This site poses a mixed chemical problem. Aliphatic and aromatic side chains that can be buried lie among many carboxylates, which are costly to strip of water unless they find a partner. The target is a DUF2185 domain-containing protein from Silvimonas, possibly just one domain of it, and the binder is an antibody Fv.

Target: MASSENQNNEQLDAKYSAHCIVSNRVLKDGARVGFLYREAADRDDDSGWCITAGDESQDYMDDVTNVSYVTLSAVLKCDSTIMNLLDSEVGAEYVRVGSSALFVRA

Starting Fv: VH: QVQLVQSGAEVKKPGSSVKVSCKASGGSIRSLPLSWVRQAPGQGLEWMGGIFKGFDYANYAQKFQGRVTITADESTSTAYMELSSLRSEDTAVYYCARWTMLLIGSGSSDIWGQGTMVTVSS VL: DIQMTQSPSTLSASVGDRVTITCRASQSISKRLAWYQQKPGKAPKLLIYKTDNKHSGVPSRFSGSGSGTEFTLTISSLQPDDFATYYCQQAGIFRSTFGGGTKVEIK

Structure prediction before any mutation:
């Protein structure tokens, strides 16, 4: 069952297979994405995206064990509201509007 | 409080290699991204590369790709920068610095080692 | 690598002067720029991060501004302790580039 679901998942995983830096607040602790931005890719598997909840303290972000390097598709499983943003150009920067599903350019 | 203490000055011949150490205290090297920056006499600062030991990741400025290797040893809380095929223009003070992801969306180097003078002469 | 062009390379000023140093990026870096002060024989000191945030202990006379490709460090009233060389840095997560520096000298 779900042949079209399997095709959609394969297309999603293939399209979003590049890696990103993500705060463990989002990846592990259930927080929604609140701030994300795109830098030039650093290596072949890198999308250039850095993705955070936006509420992390400076001490939290200063500890590299509080962030992960995973596929964009892994982050989309945690918060799919950023999907339409991920095709944005290098230099793009977004902040979530309150508790809504909307983001604005920063 | 994190402190970075570097190895002592070195004099090297052209074609050899140098390995500068940077010992961190007051924090785990695994959680502490480090950057290496050099400064030739009378010249500006030049970023060489960095290491994110928590990701097992190091990267290098294009200029140094292939000649520089940056590593870290968690058991001694020490990072190393090794520069090979030395030339006279590699004479410089070499710094290690904490690279922080201060405030989401930007890095900076807020804590610096004292610097290590490396002189390359025939 | 992103290129950072800093100007002027040397600046002569008197105590009490307002000093402005500029830094231009070869492409947009949003607000990912830091400023450092360095005195002879010493390691650099962080002054400003993310364009306009003062690092702990930095005097109020220092301020930063800009975004995109053009950035400015301002010292509102130069003090004797401020004669030094200043560097901007493009400060991405994984990669970085320094500007060429601005030496601030006594006039």
């Amino acid at each position: 069952m779900a042949s079209s679901e399997n095709q959609n998942n394969e297309q999603l995983d293939a399209k979003y297979s590049a890696h990103c830096i993500v705060s463990n607040r989002v990846l592990k602790d259930g927080a929604r994405v609140g701030f994300l931005y795109r830098e030039a890719a650093d290596r072949d598997d890198d999308s250039g995206w850095c993705i955070t909840a936006g509420d992390e303290s400076q001490d939290y972000m200063d500890d590299v064990t509080n962030v992960s390097y995973v596929t964009l598709s892994a982050v989309l499983k945690c918060d799919s509201t950023i999907m339409n943003l991920l095709d944005s150009e290098v230099g793009a920067e977004y902040v979530r509007v309150g508790s809504s599903a909307l983001f604005v350019r920063a | 409080q994190v402190q970075l203490v570097q190895s002592g000055a070195e004099v090297k011949k052209p074609g050899s290699s140098v390995k500068v150490s940077c010992k961190a205290s007051g924090g785990s090297i695994r959680s502490l991204p480090l950057s290496w920056v050099r400064q030739a006499p009378g010249q500006g600062l030049e970023w060489m590369g960095g290491i994110f030991k928590g990701f097992d990741y190091a990267n290098y400025a294009q200029k140094f790709q292939g000649r520089v290797t940056i590593t870290a040893d968690e058991s001694t809380s020490t990072a190393y920068m090794e520069l090979s095929s030395l030339r006279s223009e590699d004479t410089a003070v070499y710094y290690c610095a904490r690279w922080t992801m201060l405030l989401i969306g930007s890095g900076s180097s807020d804590i610096w080692g004292q610097g290590t003078m490396v002189t390359v002469s025939s | 690598d992103i290129q950072m062009t800093q100007s002027p390379s040397t600046l002569s000023a008197s105590v009490g002067d307002r000093v402005t140093i500029t830094c231009r990026a070869s492409q947009s870096i949003s607000k990912r720029l830091a400023w450092y002060q360095q005195k002879p024989g010493k390691a650099p000191k962080l002054l400003i991060y993310k364009t306009d945030n003062k690092h702990s202990g930095v005097p109020s006379r220092f301020s930063g501004s800009g975004s995109g490709t053009e950035f400015t460090l301002t010292i509102s009233s130069l003090q004797p302790d401020d004669f030094a060389t200043y560097y901007c840095q493009q400060a991405g997560i994984f990669r970085s580039t320094f500007g060429g520096g601005t030496k601030v000298e006594i006039k």

All structures and outcomes here come from computation, not experiment. Binder residues carry HC (heavy chain) or LC (light chain), and unprefixed residues are the target's. Numbering runs sequentially along each chain. Each design makes one swap in the incumbent, the best design so far, and is compared with it.

## Design 1: HC 55

HC Phe55, in CDR-H2, packs against Ile21, Val64, Val67 and Ser68. For predicted binding, is HC p.Phe55Trp an upgrade or a downgrade?

An upgrade, and it becomes the incumbent. The tryptophan lies against Val64, Val67 and Tyr69 and hydrogen-bonds to both valines' backbones. Its indole NH, a donor phenylalanine lacks, may help, but the pose also shifts, so the gain need not be local.

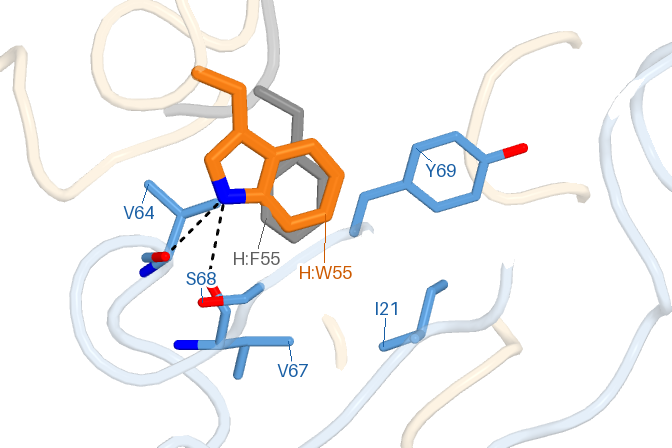
HC p.Phe55Trp near Ile21, Val64, Val67, Ser68 and Tyr69, with the old side chain gray, the new one orange and target residues blue. Only one of the repeated predictions is pictured each time, with dashes for its possible hydrogen bonds; the text follows the consensus of the predictions, so the two can differ.

## Design 2: LC 94

LC Phe94, in CDR-L3, rests on Asp42, Arg43 and Tyr69. Does LC p.Phe94Asn improve predicted recognition?

No, it worsens sharply, and the incumbent stays. The complex cannot be placed with confidence, so there are no contacts to interpret. A short amide may be unable to replace the ring's packing.

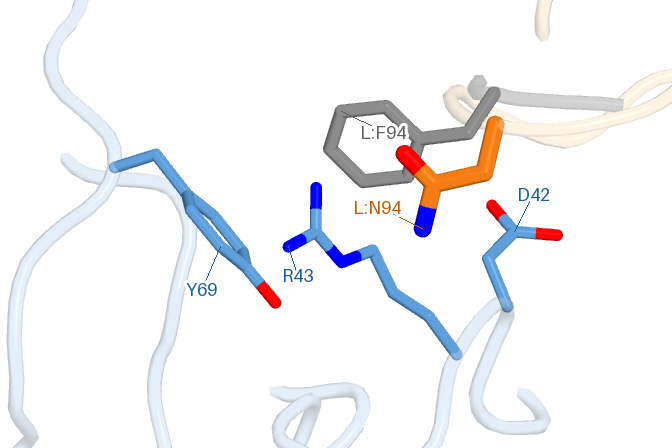
LC p.Phe94Asn laid onto the earlier pose, with Asp42, Arg43 and Tyr69.

## Design 3: HC 55

HC Trp55 engages Val64, Val67 and Tyr69. How does HC p.Trp55Ser change modelled binding?

It leaves binding about as is, and tryptophan is kept. Serine makes no lasting contact, but HC Phe52 now packs against Ile21 and Val64, and HC Lys53 against Val64. These neighbors apparently compensate, so a large ring is not essential here.

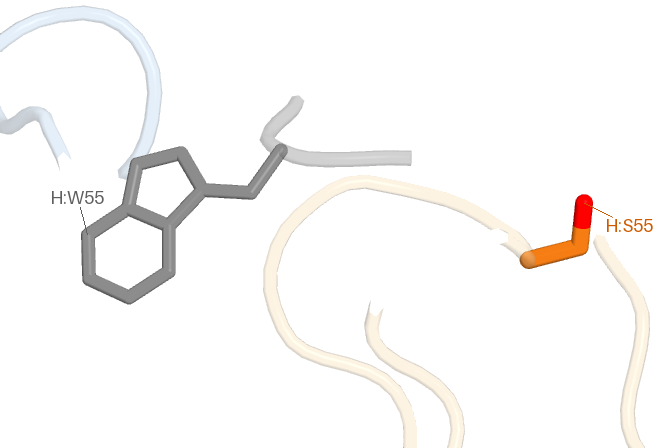
HC p.Trp55Ser, with the old binder laid onto the new pose and no target residue close enough to draw.

## Design 4: LC 94

LC Phe94 still meets Asp42, Arg43 and Tyr69. Is LC p.Phe94Val a predicted upgrade or downgrade?

A downgrade, so it is dropped. Valine keeps no steady hold on the target. It is hydrophobic but probably too short to reach.

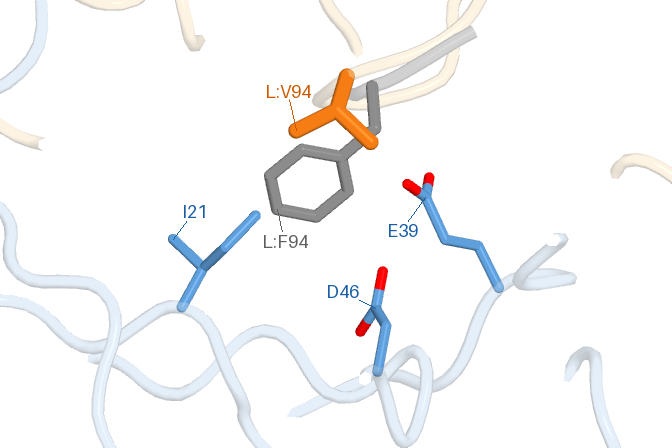
LC p.Phe94Val near Ile21, Glu39 and Asp46, with the old binder laid onto the new pose.

## Design 5: LC 94

With the same ring against Asp42, Arg43 and Tyr69, does LC p.Phe94Arg improve computed recognition?

Yes, and this is the new incumbent. In a shifted pose, arginine forms salt bridges with Glu39 and Asp46, hydrogen-bonds to the backbones of Gly48 and Trp49, and packs against Ile21. Its own backbone also bonds to Glu39. A long side chain with a charged, donor-rich tip seems well matched to this acidic loop.

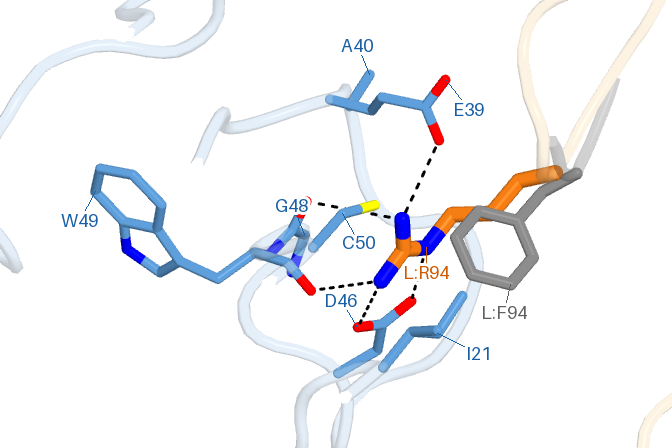
LC p.Phe94Arg near Ile21, Glu39, Asp46, Gly48 and Trp49, with the old binder laid onto the new pose.

## Design 6: LC 30

LC Ser30, in CDR-L1, hydrogen-bonds to Glu93. What does LC p.Ser30Gly do to predicted binding?

It changes little, and serine stays. Glycine only grazes Glu93. The lost bond is probably worth little, perhaps because LC Arg32 already pairs with that carboxylate.

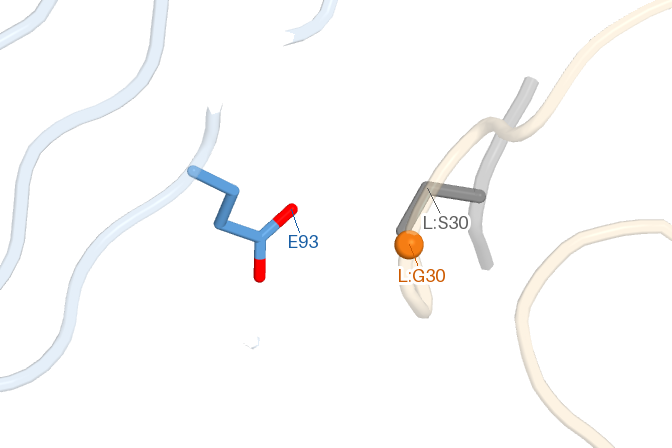
LC p.Ser30Gly beside Glu93.

## Design 7: LC 32

LC Arg32, in CDR-L1, lies on Tyr37 and forms a salt bridge with Glu93. For modelled binding, is LC p.Arg32Lys a step up or down?

A step down, so arginine remains. Lysine keeps the Tyr37 contact but pairs with Glu39 instead. Positive charge alone appears insufficient, and arginine's reach to Glu93 may be what counts.

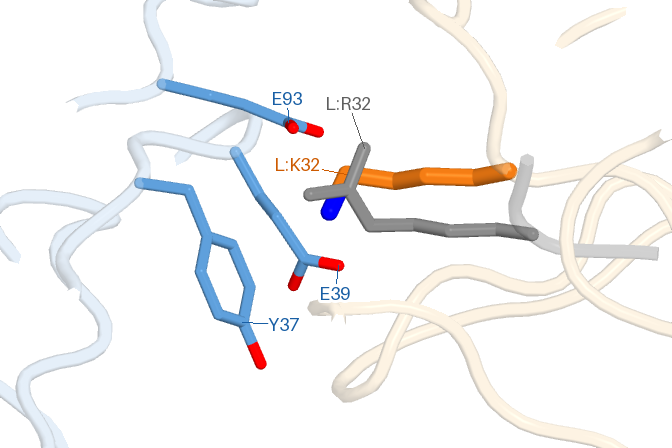
LC p.Arg32Lys with Tyr37, Glu39 and Glu93.

## Design 8: LC 92

LC Gly92, in CDR-L3, just brushes Glu39. Does LC p.Gly92Ile improve predicted recognition?

No, recognition worsens, and glycine stays. Isoleucine packs against Glu39, while HC Leu102 loses Gln58. Nonpolar bulk may crowd a carboxylate that LC Arg94 relies on.

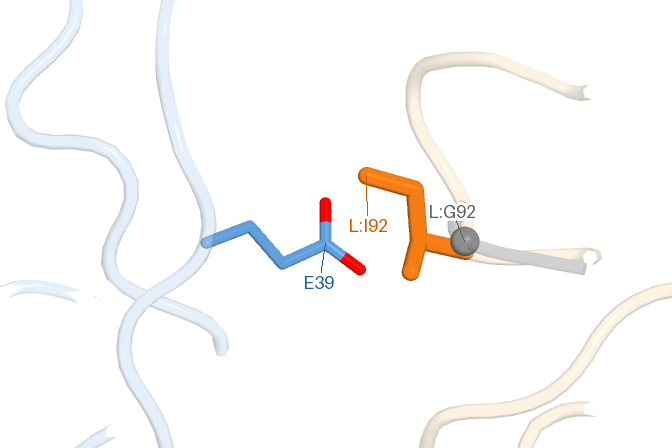
LC p.Gly92Ile beside Glu39.

## Design 9: HC 56

HC Asp56, in CDR-H2, bonds to Arg43 through its backbone. How does HC p.Asp56Ser affect computed binding?

Binding is essentially unchanged, and the incumbent stands. Serine makes the same backbone hydrogen bond, which likely explains why the side chain matters little.

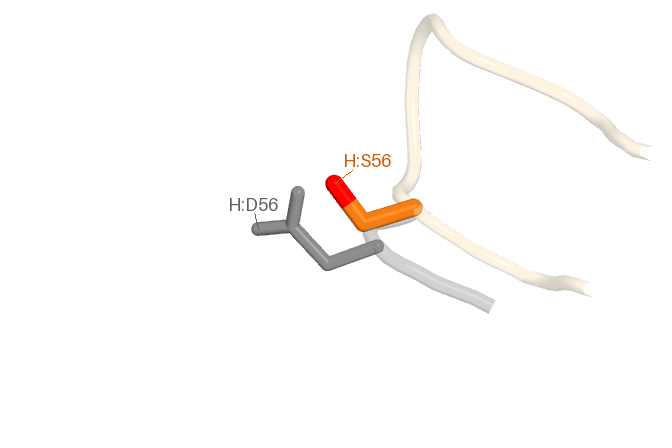
HC p.Asp56Ser, with no target residue close enough to draw.

## Design 10: LC 94

LC Arg94 bridges Glu39 and Asp46 and bonds to the Gly48 and Trp49 backbones. Is LC p.Arg94Tyr a predicted upgrade or downgrade?

A downgrade, and it is discarded. Tyrosine packs against Ile21 and Asp42 but makes none of those polar links, and LC Arg32 loses its bridge to Glu93. One neutral hydroxyl seems a poor substitute for a guanidinium.

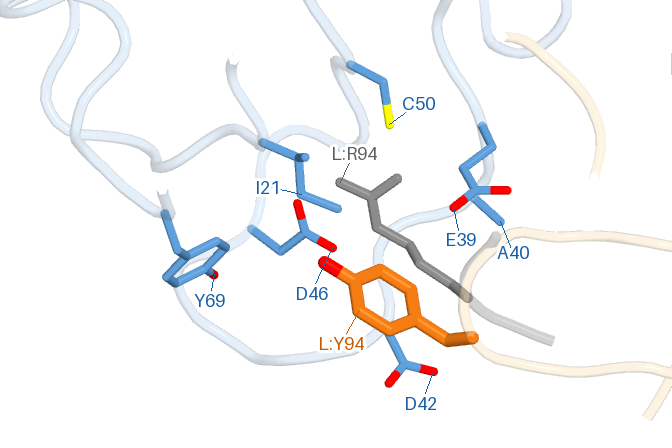
LC p.Arg94Tyr with Ile21, Glu39, Asp42 and Asp46.

## Design 11: HC 52

HC Phe52, in CDR-H2, makes only glancing contact with Val64. Does HC p.Phe52Leu improve modelled recognition?

No, recognition is about the same, and phenylalanine is kept. Leucine does pack against Val64, but either hydrophobic side chain apparently serves.

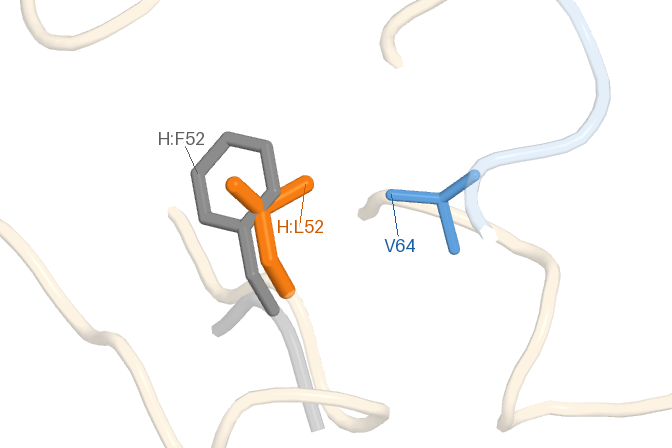
HC p.Phe52Leu beside Val64.

## Design 12: LC 93

LC Ile93, in CDR-L3, hydrogen-bonds to Glu39 through its backbone. How does LC p.Ile93Thr change predicted binding?

It erodes binding severely, and isoleucine stays. Threonine scarcely reaches Glu39, and the bond is gone. Since threonine has the same backbone groups, the larger, nonpolar isoleucine probably helps position the loop.

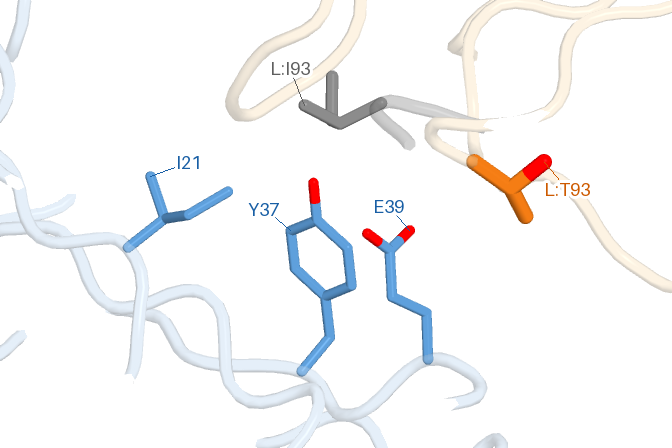
LC p.Ile93Thr with Ile21, Tyr37 and Glu39.

## Design 13: LC 32

LC Arg32 still contacts Tyr37 and pairs with Glu93. For computed binding, is LC p.Arg32Val an upgrade or a downgrade?

A downgrade, so the incumbent holds. Valine packs against Tyr37 but cannot form a salt bridge. Like lysine, it keeps the ring and loses Glu93, which points to that pairing as the useful part.

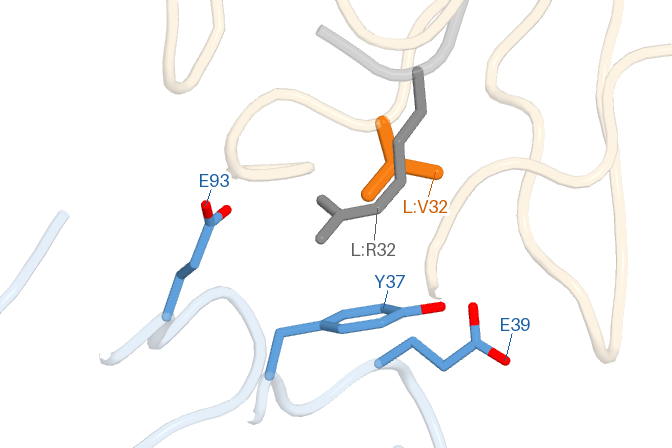
LC p.Arg32Val with Tyr37, Glu39 and Glu93.

## Design 14: HC 104

HC Ile104, in CDR-H3, packs against Phe35 and Thr52. Does HC p.Ile104Glu improve predicted recognition?

Yes, greatly, and it becomes the incumbent. Glutamate still touches Phe35 but gains no salt bridge or hydrogen bond. Elsewhere, LC Ile93 now packs against Cys50 and LC Arg94 against Glu39. These contacts do not explain so large a gain, especially on an acidic target.

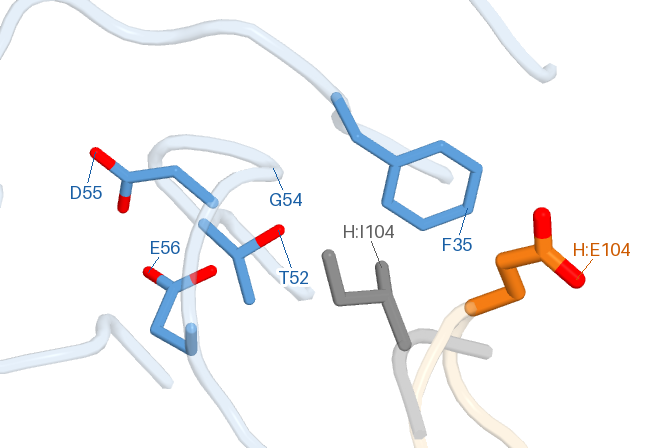
HC p.Ile104Glu with Phe35, Thr52, Asp55 and Glu56.

## Design 15: HC 105

HC Gly105, in CDR-H3, lightly touches Phe35 and Tyr37. What does HC p.Gly105Arg do to modelled binding?

It weakens binding sharply, and glycine remains. Arginine merely skims Gln58. HC Arg98 gains a salt bridge with Asp62, but HC Tyr57 trades its bond to Asp46 for one to Asp42. The loop may need glycine's small size or flexibility.

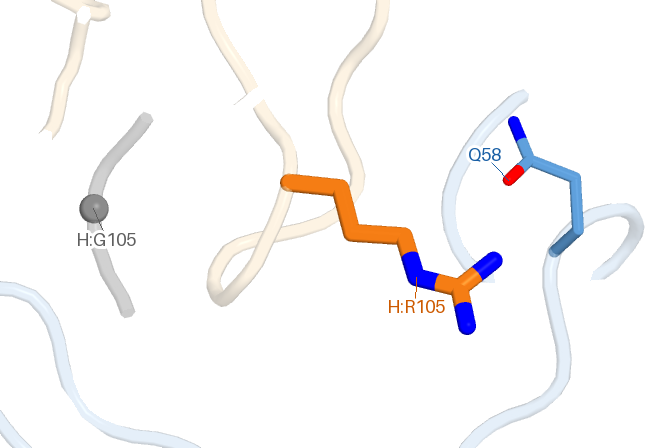
HC p.Gly105Arg near Gln58, with the old binder laid onto the new pose.

## Design 16: LC 94

LC Arg94 holds Glu39, Asp46, Gly48 and Trp49 and packs against Ile21 and Ala41. With HC Glu104 present, is LC p.Arg94Phe a predicted upgrade or downgrade?

A large downgrade, so arginine stays. The pose shifts, and phenylalanine returns to Arg43 and Tyr69, with a backbone bond to Asp42. Losing both salt bridges and the bonds to Gly48 and Trp49 is the likely cost.

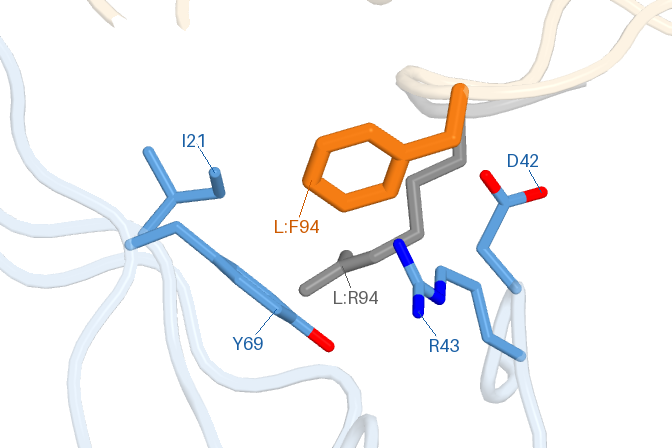
LC p.Arg94Phe near Ile21, Asp42, Arg43 and Tyr69, with the old binder laid onto the new pose.

## What the target favors

The best design overall is design 14, combining HC p.Phe55Trp/p.Ile104Glu with LC p.Phe94Arg. Its interface is modelled with confidence, and it is predicted to bind far better than the starting Fv.

Final Fv: VH: QVQLVQSGAEVKKPGSSVKVSCKASGGSIRSLPLSWVRQAPGQGLEWMGGIFKGWDYANYAQKFQGRVTITADESTSTAYMELSSLRSEDTAVYYCARWTMLLEGSGSSDIWGQGTMVTVSS VL: DIQMTQSPSTLSASVGDRVTITCRASQSISKRLAWYQQKPGKAPKLLIYKTDNKHSGVPSRFSGSGSGTEFTLTISSLQPDDFATYYCQQAGIRRSTFGGGTKVEIK

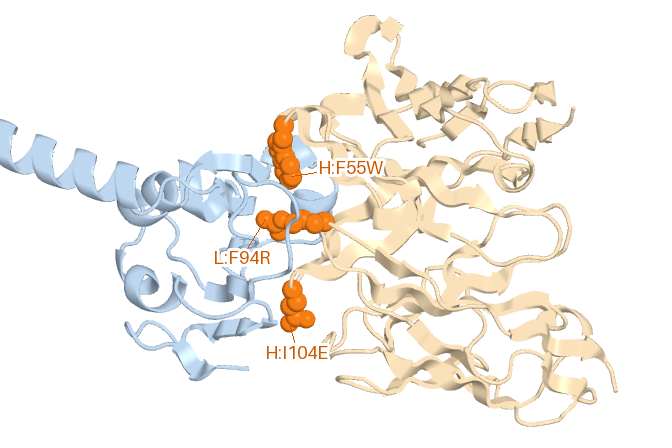
The whole final complex, with the target pale blue, the binder pale orange and side chains that differ from the start as orange spheres.

The predictions favor arginine at LC 94, reaching Glu39, Asp46 and the backbone around Gly48, and at LC 32, spanning Tyr37 and Glu93. Isoleucine at LC 93 appears to support the hold on Glu39. Glutamate is strongly preferred to isoleucine at HC 104, for unclear reasons.

The patch around Val64 and Val67 accepts several packing arrangements: tryptophan beats phenylalanine at HC 55, yet serine does about as well as tryptophan. LC 30, HC 52 and HC 56 each tolerate the swap tried.

The predictions argue against short or aromatic side chains at LC 94, lysine or valine at LC 32, threonine at LC 93, and bulk in place of LC Gly92 or HC Gly105. Even on this acidic surface, added positive charge seems to pay only where it can reach a partner.